# Fitting a minibinder to a pyridoxamine 5'-phosphate oxidase domain protein

The surface this binder covers is mostly one face of a helix, a strip of leucine, phenylalanine, valine and alanine side chains with charged residues along its edges. Neighboring strands and loops add prolines, aromatic rings and several arginines. The target is a pyridoxamine 5'-phosphate oxidase N-terminal domain-containing protein from Micrococcales, and the binder is a helical protein of 82 residues.

Target sequence: MSDLLALGDVHFILLTTYRKNGEGVGTPVWVARDGDSLVVFTPSGTAKLKRLRHTSRVEVVECGRRGKVADGAVPVQATASIETDQGSVENVAALLKAKYGLEFRLFMAVESVASFVRRKPKAPRVAIRITAA

Starting binder: SEDEEELEEFKAEAEELFANGTSKQIVKLLASILPKIIKLLKRFAKLGGKDKKLKKIIFRYIDYLVSLMKLKFGGYPPEYFN

Predicted starting complex, target first:
Amino acid sequence: MSDLLALGDVHFILLTTYRKNGEGVGTPVWVARDGDSLVVFTPSGTAKLKRLRHTSRVEVVECGRRGKVADGAVPVQATASIETDQGSVENVAALLKAKYGLEFRLFMAVESVASFVRRKPKAPRVAIRITAA
Amino acid sequence: SEDEEELEEFKAEAEELFANGTSKQIVKLLASILPKIIKLLKRFAKLGGKDKKLKKIIFRYIDYLVSLMKLKFGGYPPEYFN
């Protein structure tokens, strides 16, 4: 199993995307494996999606909930693509639900309650597919 | 009020678990607050949706939960709940 695909089993990865000036911005994300790829969820309209539209280059590495990376960990170089079609989004949702279980369902419930109380629709979700560089 | 005191107790526990807790502990904590919010929402609806004080309390619960989601759980960037 490649170093990239092994990251499909960790709790969080730090997904680094790049600004036009070359500056990397790391965000901790949930991740699942889908065949030869990793898949990630994010809401539409986030800064990481804007950066990915500029360049598909990413780095990924295991991290903690707050993005802390172990000393000496070596990030994996990869390529990311954005998937917005309903089938891709539903597939990624199913993979994340299977991996994260109650944690996933609780997050969805909180999102729904907050959306209801604030009278604000939830942002549509977008899938990010990460493959070997 | 009792609802506001309960929120402050929840906040204190959440801060400890964010610093030192496992994902399982954090999930359990979040699961404990959802029934309370639902109960407050049912009470608000039963009173005709006109109780401004209760509305403010409900928003304080939600705003705190959103702050936790934005800062403490990966996969939910801050703008997700805007």
């Amino acid at each position: 199993m490649s170093d990239l695909l092994a990251l499909g089993d960790v709790h969080f990865i730090l997904l680094t995307t790049y600004r036009k000036n070359g500056e990397g911005v790391g965000t901790p994300v949930w991740v699942a494996r889908d065949g030869d790829s990793l898949v990630v969820f994010t809401p539409s309209g986030t800064a990481k999606l804007k950066r990915l539209r500029h360049t598909s280059r990413v780095e990924v590495v295991e991290c903690g909930r707050r993005g802390k990376v172990a000393d000496g960990a070596v990030p994996v170089q990869a390529t990311a693509s954005i998937e917005t079609d309903q089938g891709s989004v539903e597939n990624v949702a199913a993979l994340l639900k299977a991996k994260y279980g109650l944690e996933f369902r609780l997050f969805m419930a909180v999102e729904s309650v907050a959306s209801f109380v604030r009278r604000k629709p939830k942002a549509p979700r977008v899938a990010i597919r990460i493959t070997a560089a | 009020s009792e609802d506001e005191e309960e929120l402050e107790e929840f906040k204190a526990e959440a801060e400890e678990l964010f610093a030192n807790g496992t994902s399982k502990q954090i999930v359990k904590l979040l699961a404990s607050i959802l029934p309370k919010i639902i109960k407050l929402l049912k009470r608000f609806a039963k009173l005709g949706g006109k109780d401004k004080k209760l509305k403010k309390i409900i928003f304080r619960y939600i705003d705190y939960l959103v702050s936790l989601m934005k800062l403490k759980f990966g996969g939910y960037p801050p703008e997700y709940f805007n």

Every structure and binding effect described here is computed, not measured.

In the starting model, the binder's second and third helices lie along the target helix from Leu102 to Arg118. Its short fourth helix reaches target Pro28, Pro43 and Arg125, while another edge meets the target loop carrying Arg65 and Arg66. Each variant makes one or two swaps in the parent sequence, meaning the best binder so far, and is compared with it. Swaps carry forward only when they improve the prediction.

1. When L65R is introduced into the parent sequence, predicted binding declines sharply. Binder Leu65, in the third helix, only grazes target Val110, yet the arginine version cannot be placed reliably on the target. A charge beside the hydrophobic strip is probably costly, and the leucine may also support the binder's own fold.

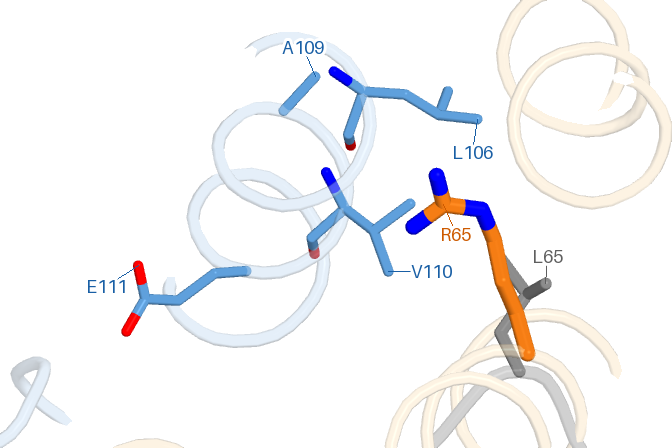
L65R near target Leu106, Ala109, Val110 and Glu111, with the old side chain gray, the new one orange and target residues blue. Only one of the repeated predictions is pictured each time, with dashes for its possible hydrogen bonds; the text goes by what most predictions agree on, which may be fewer bonds.

2. If G74Y is introduced, binding is expected to stay about the same. Binder Gly74 sits in a loop, brushing target Pro28 and Val29, and the tyrosine finds no lasting partner. The binder shifts: its Phe81 trades target Glu111 for Phe107, and hydrogen bonds to target Arg65 and Arg118 disappear. The parent sequence keeps its glycine.

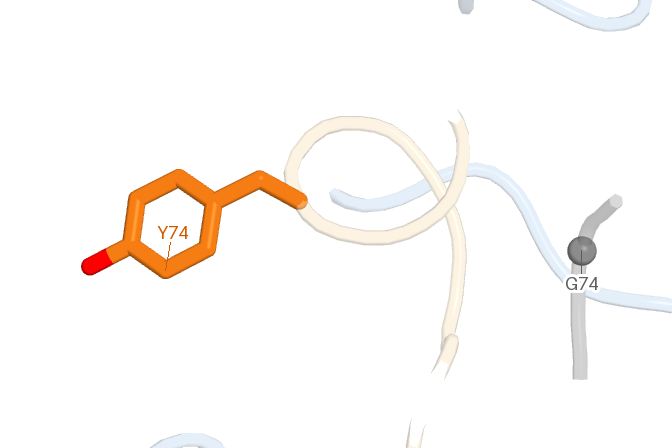
G74Y, with no target residue close enough to draw.

3. In this binder, M69I/G74W reduces predicted binding. Binder Met69 reaches from the third helix to target Phe107 and Val110, and the variant has no dependable bound arrangement. Branched isoleucine may fit less well than flexible methionine, but the bulky tryptophan in the loop could also be responsible.

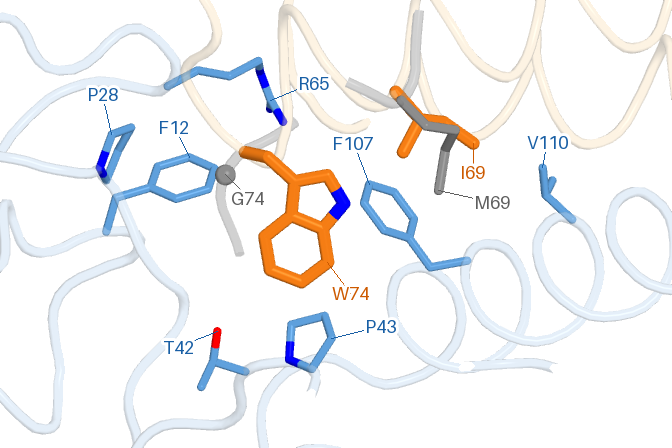
M69I/G74W among target residues including Pro28, Arg65, Phe107 and Val110.

4. When A31F/F73V enters the parent sequence, modelled binding declines. Binder Ala31 lies at the fringe of target Leu106, while binder Phe73 rests against target Arg65 and Phe107. The variant's position is uncertain, so crowding at the first site and lost ring contact at the second both remain possible causes.

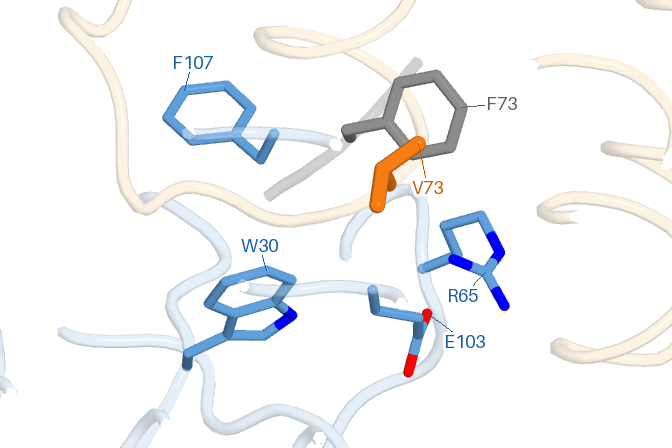
F73V with target Trp30, Arg65, Glu103 and Phe107.

5. If V27L is introduced, binding is predicted to weaken greatly. Binder Val27, in the second helix, nestles against target Leu102, Glu103 and Leu106. Leucine is also hydrophobic, but it is longer and branches farther from the backbone, and no convincing complex emerges. Shape seems to matter here.

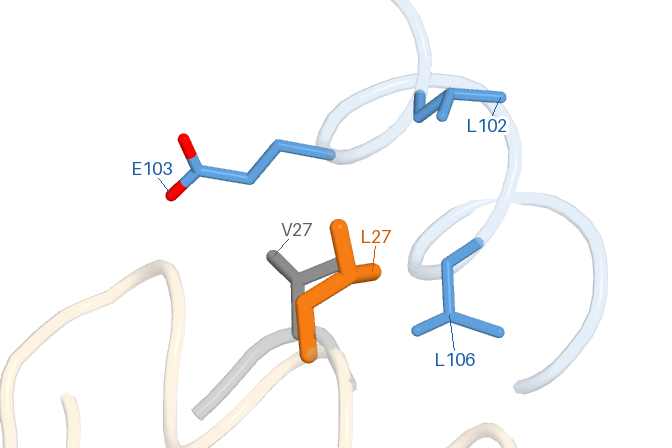
V27L beside target Leu102, Glu103 and Leu106.

6. In this binder, V27M/Y80W leaves predicted binding essentially unaltered. Binder Met27 keeps the valine's partners, suggesting that a flexible, unbranched chain can adapt where leucine cannot. In the fourth helix, binder Tyr80 contacts target Pro43 and Glu111 and hydrogen-bonds to Arg125, whereas tryptophan leans on target Phe107. The binder also shifts, gaining contact along the target helix and losing some at target Arg65. Neither swap is kept.

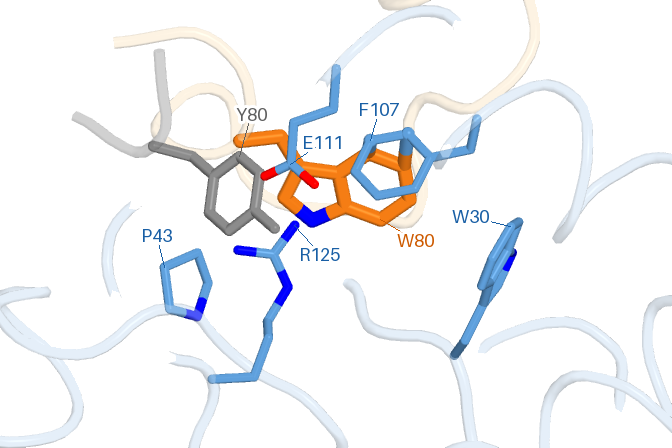
Y80W with target Trp30, Pro43, Phe107, Glu111 and Arg125.

7. When I58F/P77S is introduced, computed binding falls steeply. Binder Ile58, in the third helix, meets target Val117, and binder Pro77, in the fourth, meets target Pro43 and Thr46. The variant settles into no clear position. A ring may be too bulky at position 58, though this pair cannot separate that from the loss of proline.

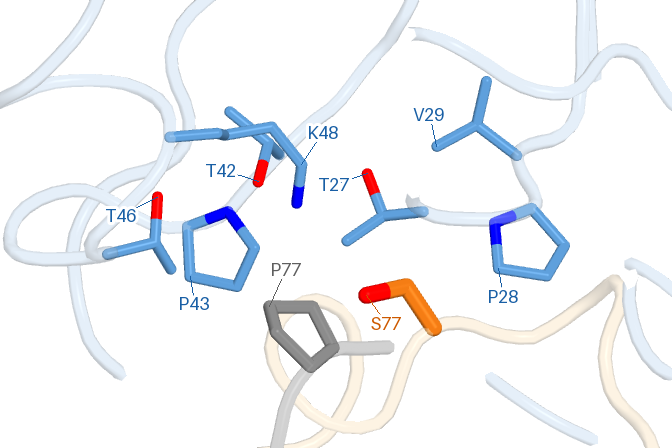
P77S near target residues including Pro28, Pro43, Thr46 and Lys48.

8. If F18I is introduced, binding is expected to weaken. Binder Phe18, in the first helix, lies against target Arg66. Isoleucine keeps that contact and adds a backbone hydrogen bond to target Arg65, so the contacts alone do not explain the decline. Perhaps a flat ring suits arginine's flat charged group better.

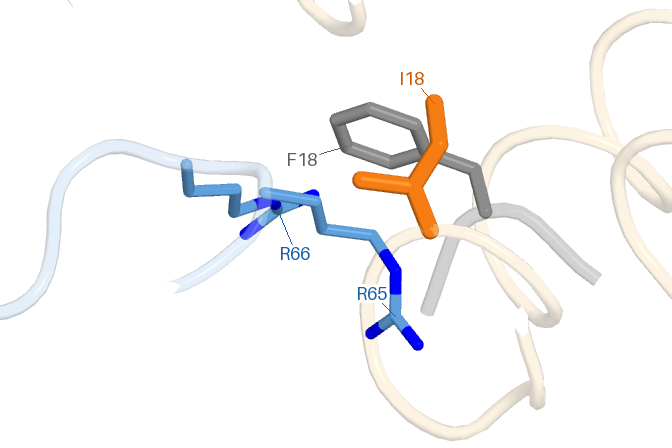
F18I beside target Arg65 and Arg66.

9. In this binder, K72R reduces modelled binding. Binder Lys72, late in the third helix, makes only glancing contact with target Arg65, and the variant cannot be positioned with confidence. The charge is unchanged, so arginine's broader tip may be the difficulty, although the contacts offer little evidence.

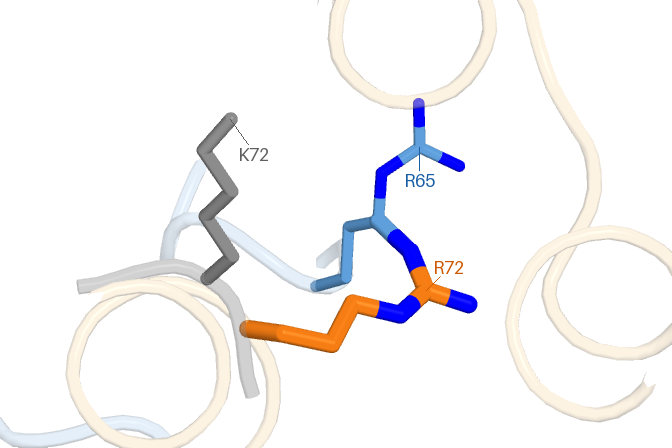
K72R next to target Arg65.

10. When F59M/F73W is introduced, predicted binding holds steady. Binder Phe59 covers target Val117 and Arg118, while methionine retains only Arg118. Binder Trp73 leaves target Arg65, keeps Phe107 and reaches Trp30, Phe41, Met108 and Arg125. A gain at one site may offset a loss at the other, and the parent sequence stays as it is.

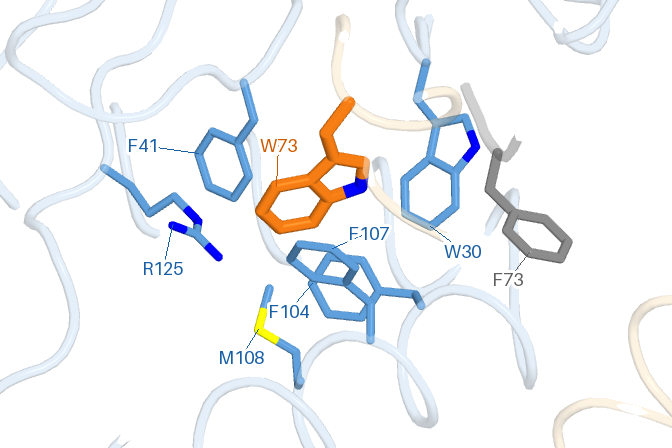
F73W among target residues including Trp30, Phe41, Phe107 and Arg125.

11. If V66I is introduced, binding is predicted to become much weaker. Binder Val66, in the third helix, sits against target Arg118. Isoleucine adds just one carbon, yet the model no longer finds a trustworthy fit, which suggests there is little spare room.

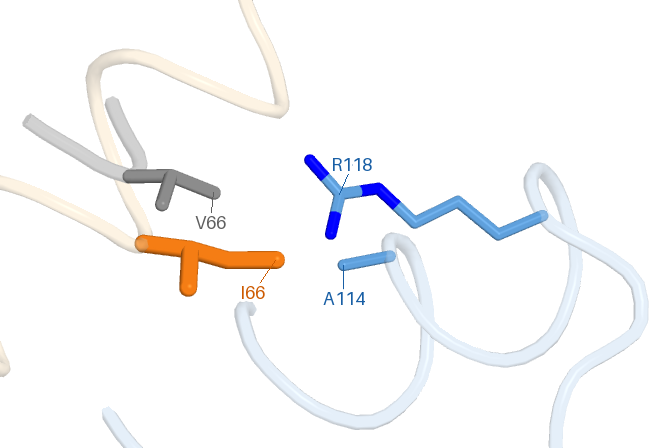
V66I with target Ala114 and Arg118.

12. In this binder, I58F/Y80F greatly reduces predicted binding. The bound arrangement is unresolved. Phenylalanine at binder position 80 lacks the hydroxyl that tyrosine can offer target Arg125, while at position 58 it may crowd target Val117. Both variants containing I58F fare badly, which casts suspicion on that swap without isolating it.

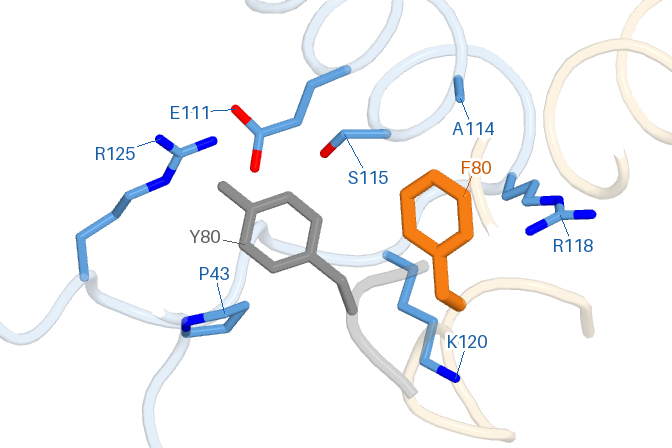
Y80F near target residues including Pro43, Glu111, Arg118 and Arg125.

13. When V66I/F73Y enters the parent sequence, computed binding declines, again without a well-defined complex. The isoleucine beside target Arg118 is unfavorable alone and could account for the loss. What the added hydroxyl at binder position 73 does near target Arg65 and Phe107 is unclear.

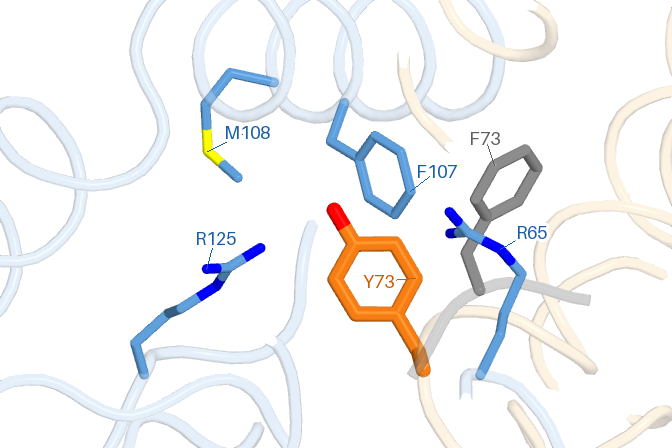
F73Y with target Arg65, Phe107, Met108 and Arg125.

14. If F73L/Y80V is introduced, binding is expected to stay about level. Binder Leu73 holds target Phe107 but releases Arg65. Binder Val80 loses the hydrogen bond to target Arg125 and only skims Glu111, Arg118 and Lys120. Meanwhile, binder Tyr76 gains a hydrogen bond to the backbone of target Phe107, which may compensate. Neither replaced ring appears essential, though both stay in the parent sequence.

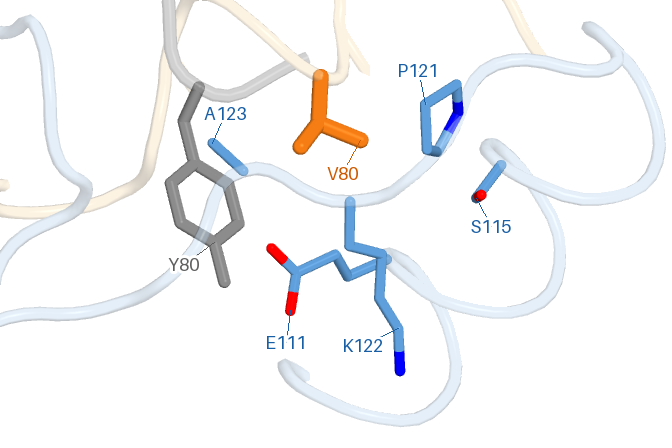
Y80V with target Glu111, Ser115, Pro121, Lys122 and Ala123.

15. In this binder, P78E strongly boosts predicted binding, and the variant becomes the parent sequence. Neither proline nor glutamate at this fourth-helix position keeps a stable contact with the target. Instead the binder shifts, bringing its Leu41, Ile62 and Met69 against target Phe116, Val113 and Leu106, respectively. Binder Ser23 and Ile26 release target Arg65, and binder Val27 leaves target Leu106. The benefit looks indirect: removing a rigid proline may let the binder settle better along the hydrophobic strip.

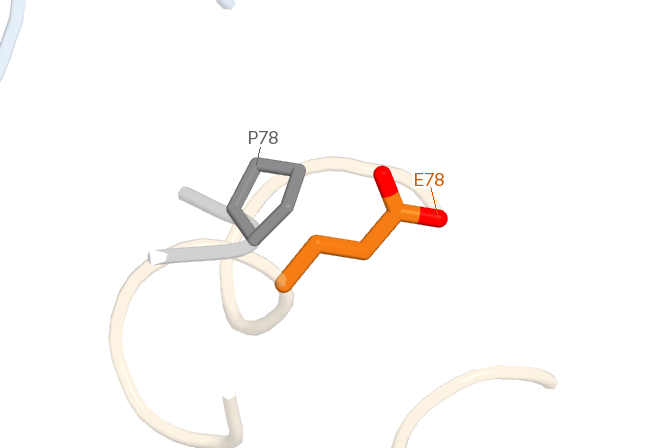
P78E, with no target residue near enough to show.

16. When M69W/Y80E is introduced into the new parent sequence, modelled binding drops sharply. In the parent, binder Met69 fits against target Leu106, Phe107 and Val110, and binder Tyr80 against target Thr42, Pro43, Phe107, Glu111 and Arg125. The variant has no reliable placement. Tryptophan may overfill the first site, glutamate may be repelled by target Glu111, or both.

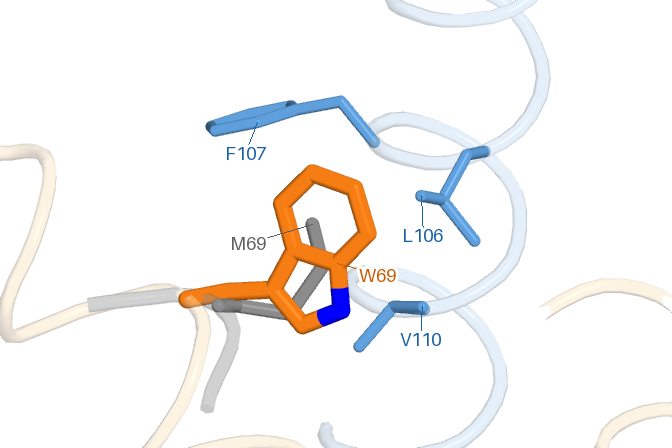
M69W beside target Leu106, Phe107 and Val110.

17. If L71E is introduced, binding is predicted to weaken greatly. Binder Leu71, in the third helix, makes a backbone hydrogen bond to target Arg65. Glutamate preserves it and adds a salt bridge to target Arg66. However, binder Gly75 loses its backbone bond to target Arg65, and binder Tyr76 leaves target Phe12. An exposed salt bridge may be too little compensation for unsettling its neighbors.

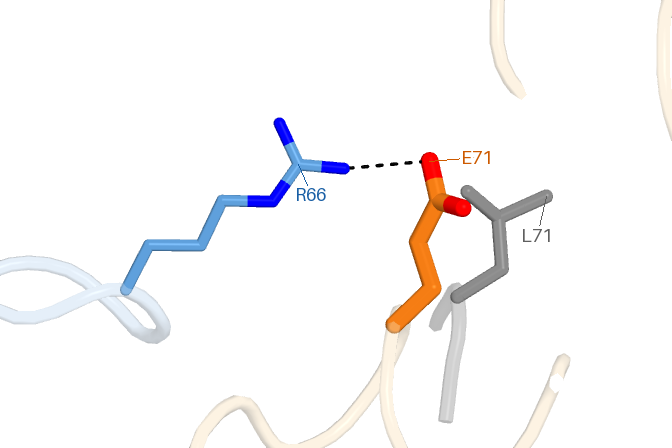
L71E next to target Arg66.

18. In this binder, D63E severely reduces computed binding. Binder Asp63, in the third helix, forms a salt bridge with target Arg118. Glutamate carries the same charge but finds no consistent partner, and binder Tyr76 again leaves target Phe12. The bridge appears to depend on aspartate's shorter reach.

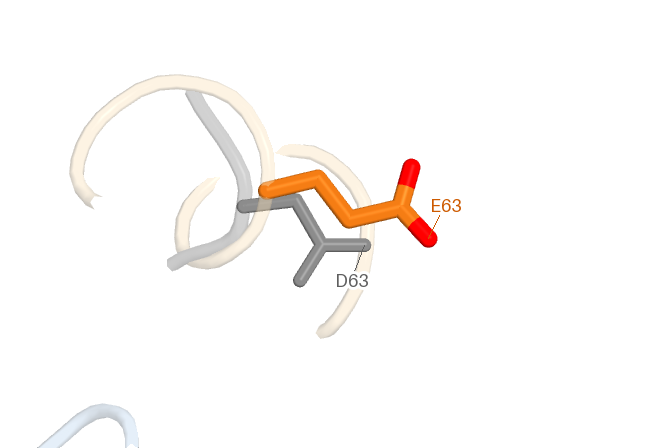
D63E, with no target residue within drawing distance.

19. When I62V/P77A is introduced, predicted binding improves greatly, and both swaps are kept. Binder Val62 retains target Ala114 and Val117 but gives up Val113, while binder Ala77 touches target Phe107 as the parent's proline does. Elsewhere, binder Phe73 gains target Leu106 and Phe107, and binder Tyr76 gains target Pro28. Binder Glu79 loses target Thr42 and Thr46, and binder Tyr80 loses target Glu111. A smaller side chain and a freer backbone may help the rings seat, but neither swap can be credited alone.

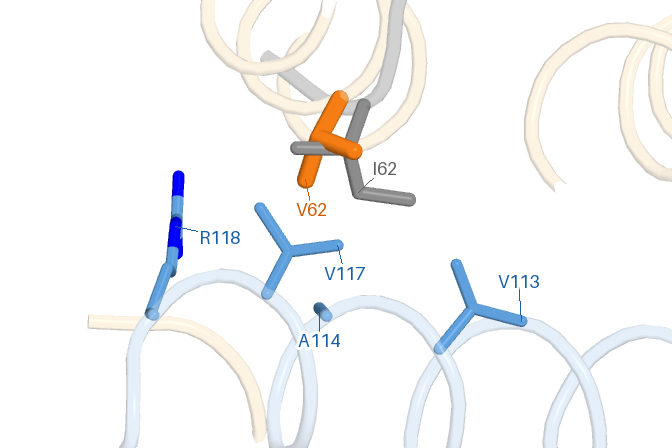
I62V with target Val113, Ala114, Val117 and Arg118.

The best design of the series carries I62V/P77A/P78E. Its predicted binding is far better than the starting binder's, and its interface is modelled with confidence.

Final binder: SEDEEELEEFKAEAEELFANGTSKQIVKLLASILPKIIKLLKRFAKLGGKDKKLKKIIFRYVDYLVSLMKLKFGGYAEEYFN

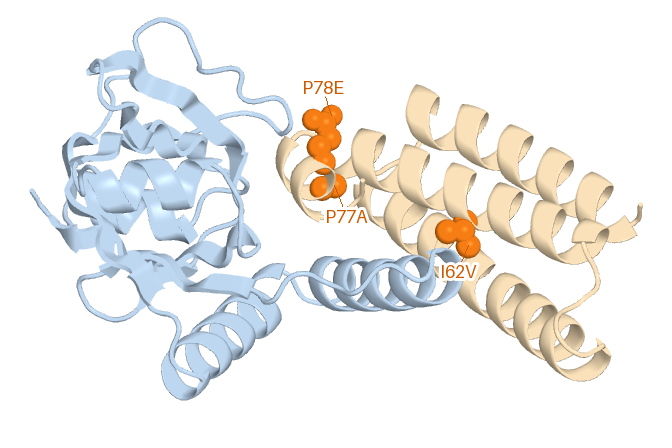
The final complex, with the target pale blue, the binder pale orange and the I62V/P77A/P78E side chains as orange spheres.

The predictions favor a closely fitted hydrophobic face along the target helix. Binder Val27, Leu30, Leu34 and Leu41 follow it from target Leu102 to Val117. Binder Ile58, Phe59, Val62 and Val66 cover the end around target Val117 and Arg118, while binder Leu65 and Met69 meet target Val110. Small changes matter on this face: leucine at binder position 27, isoleucine at 66 and arginine at 65 are each strongly disfavored. Rings at 58 and 69 are suspect too, though they appear only in paired swaps.

At the polar edges, the models favor binder Asp63 over glutamate opposite target Arg118, and they keep backbone hydrogen bonds from binder Leu71 and Gly75 to target Arg65. Binder Lys72 and Glu79 pair with target Glu103 and Lys48 in the final model. Phenylalanine is preferred to isoleucine at binder position 18, leucine to glutamate at 71, and lysine to arginine at 72.

Around target Phe107, the favored design gathers binder Phe73, Tyr76, Tyr80 and Phe81, with some latitude at positions 73 and 80. Both large predicted gains come in variants that remove a proline from this stretch, so the predictions favor a fourth helix with alanine at 77 and glutamate at 78, alongside a compact valine at 62 in the third.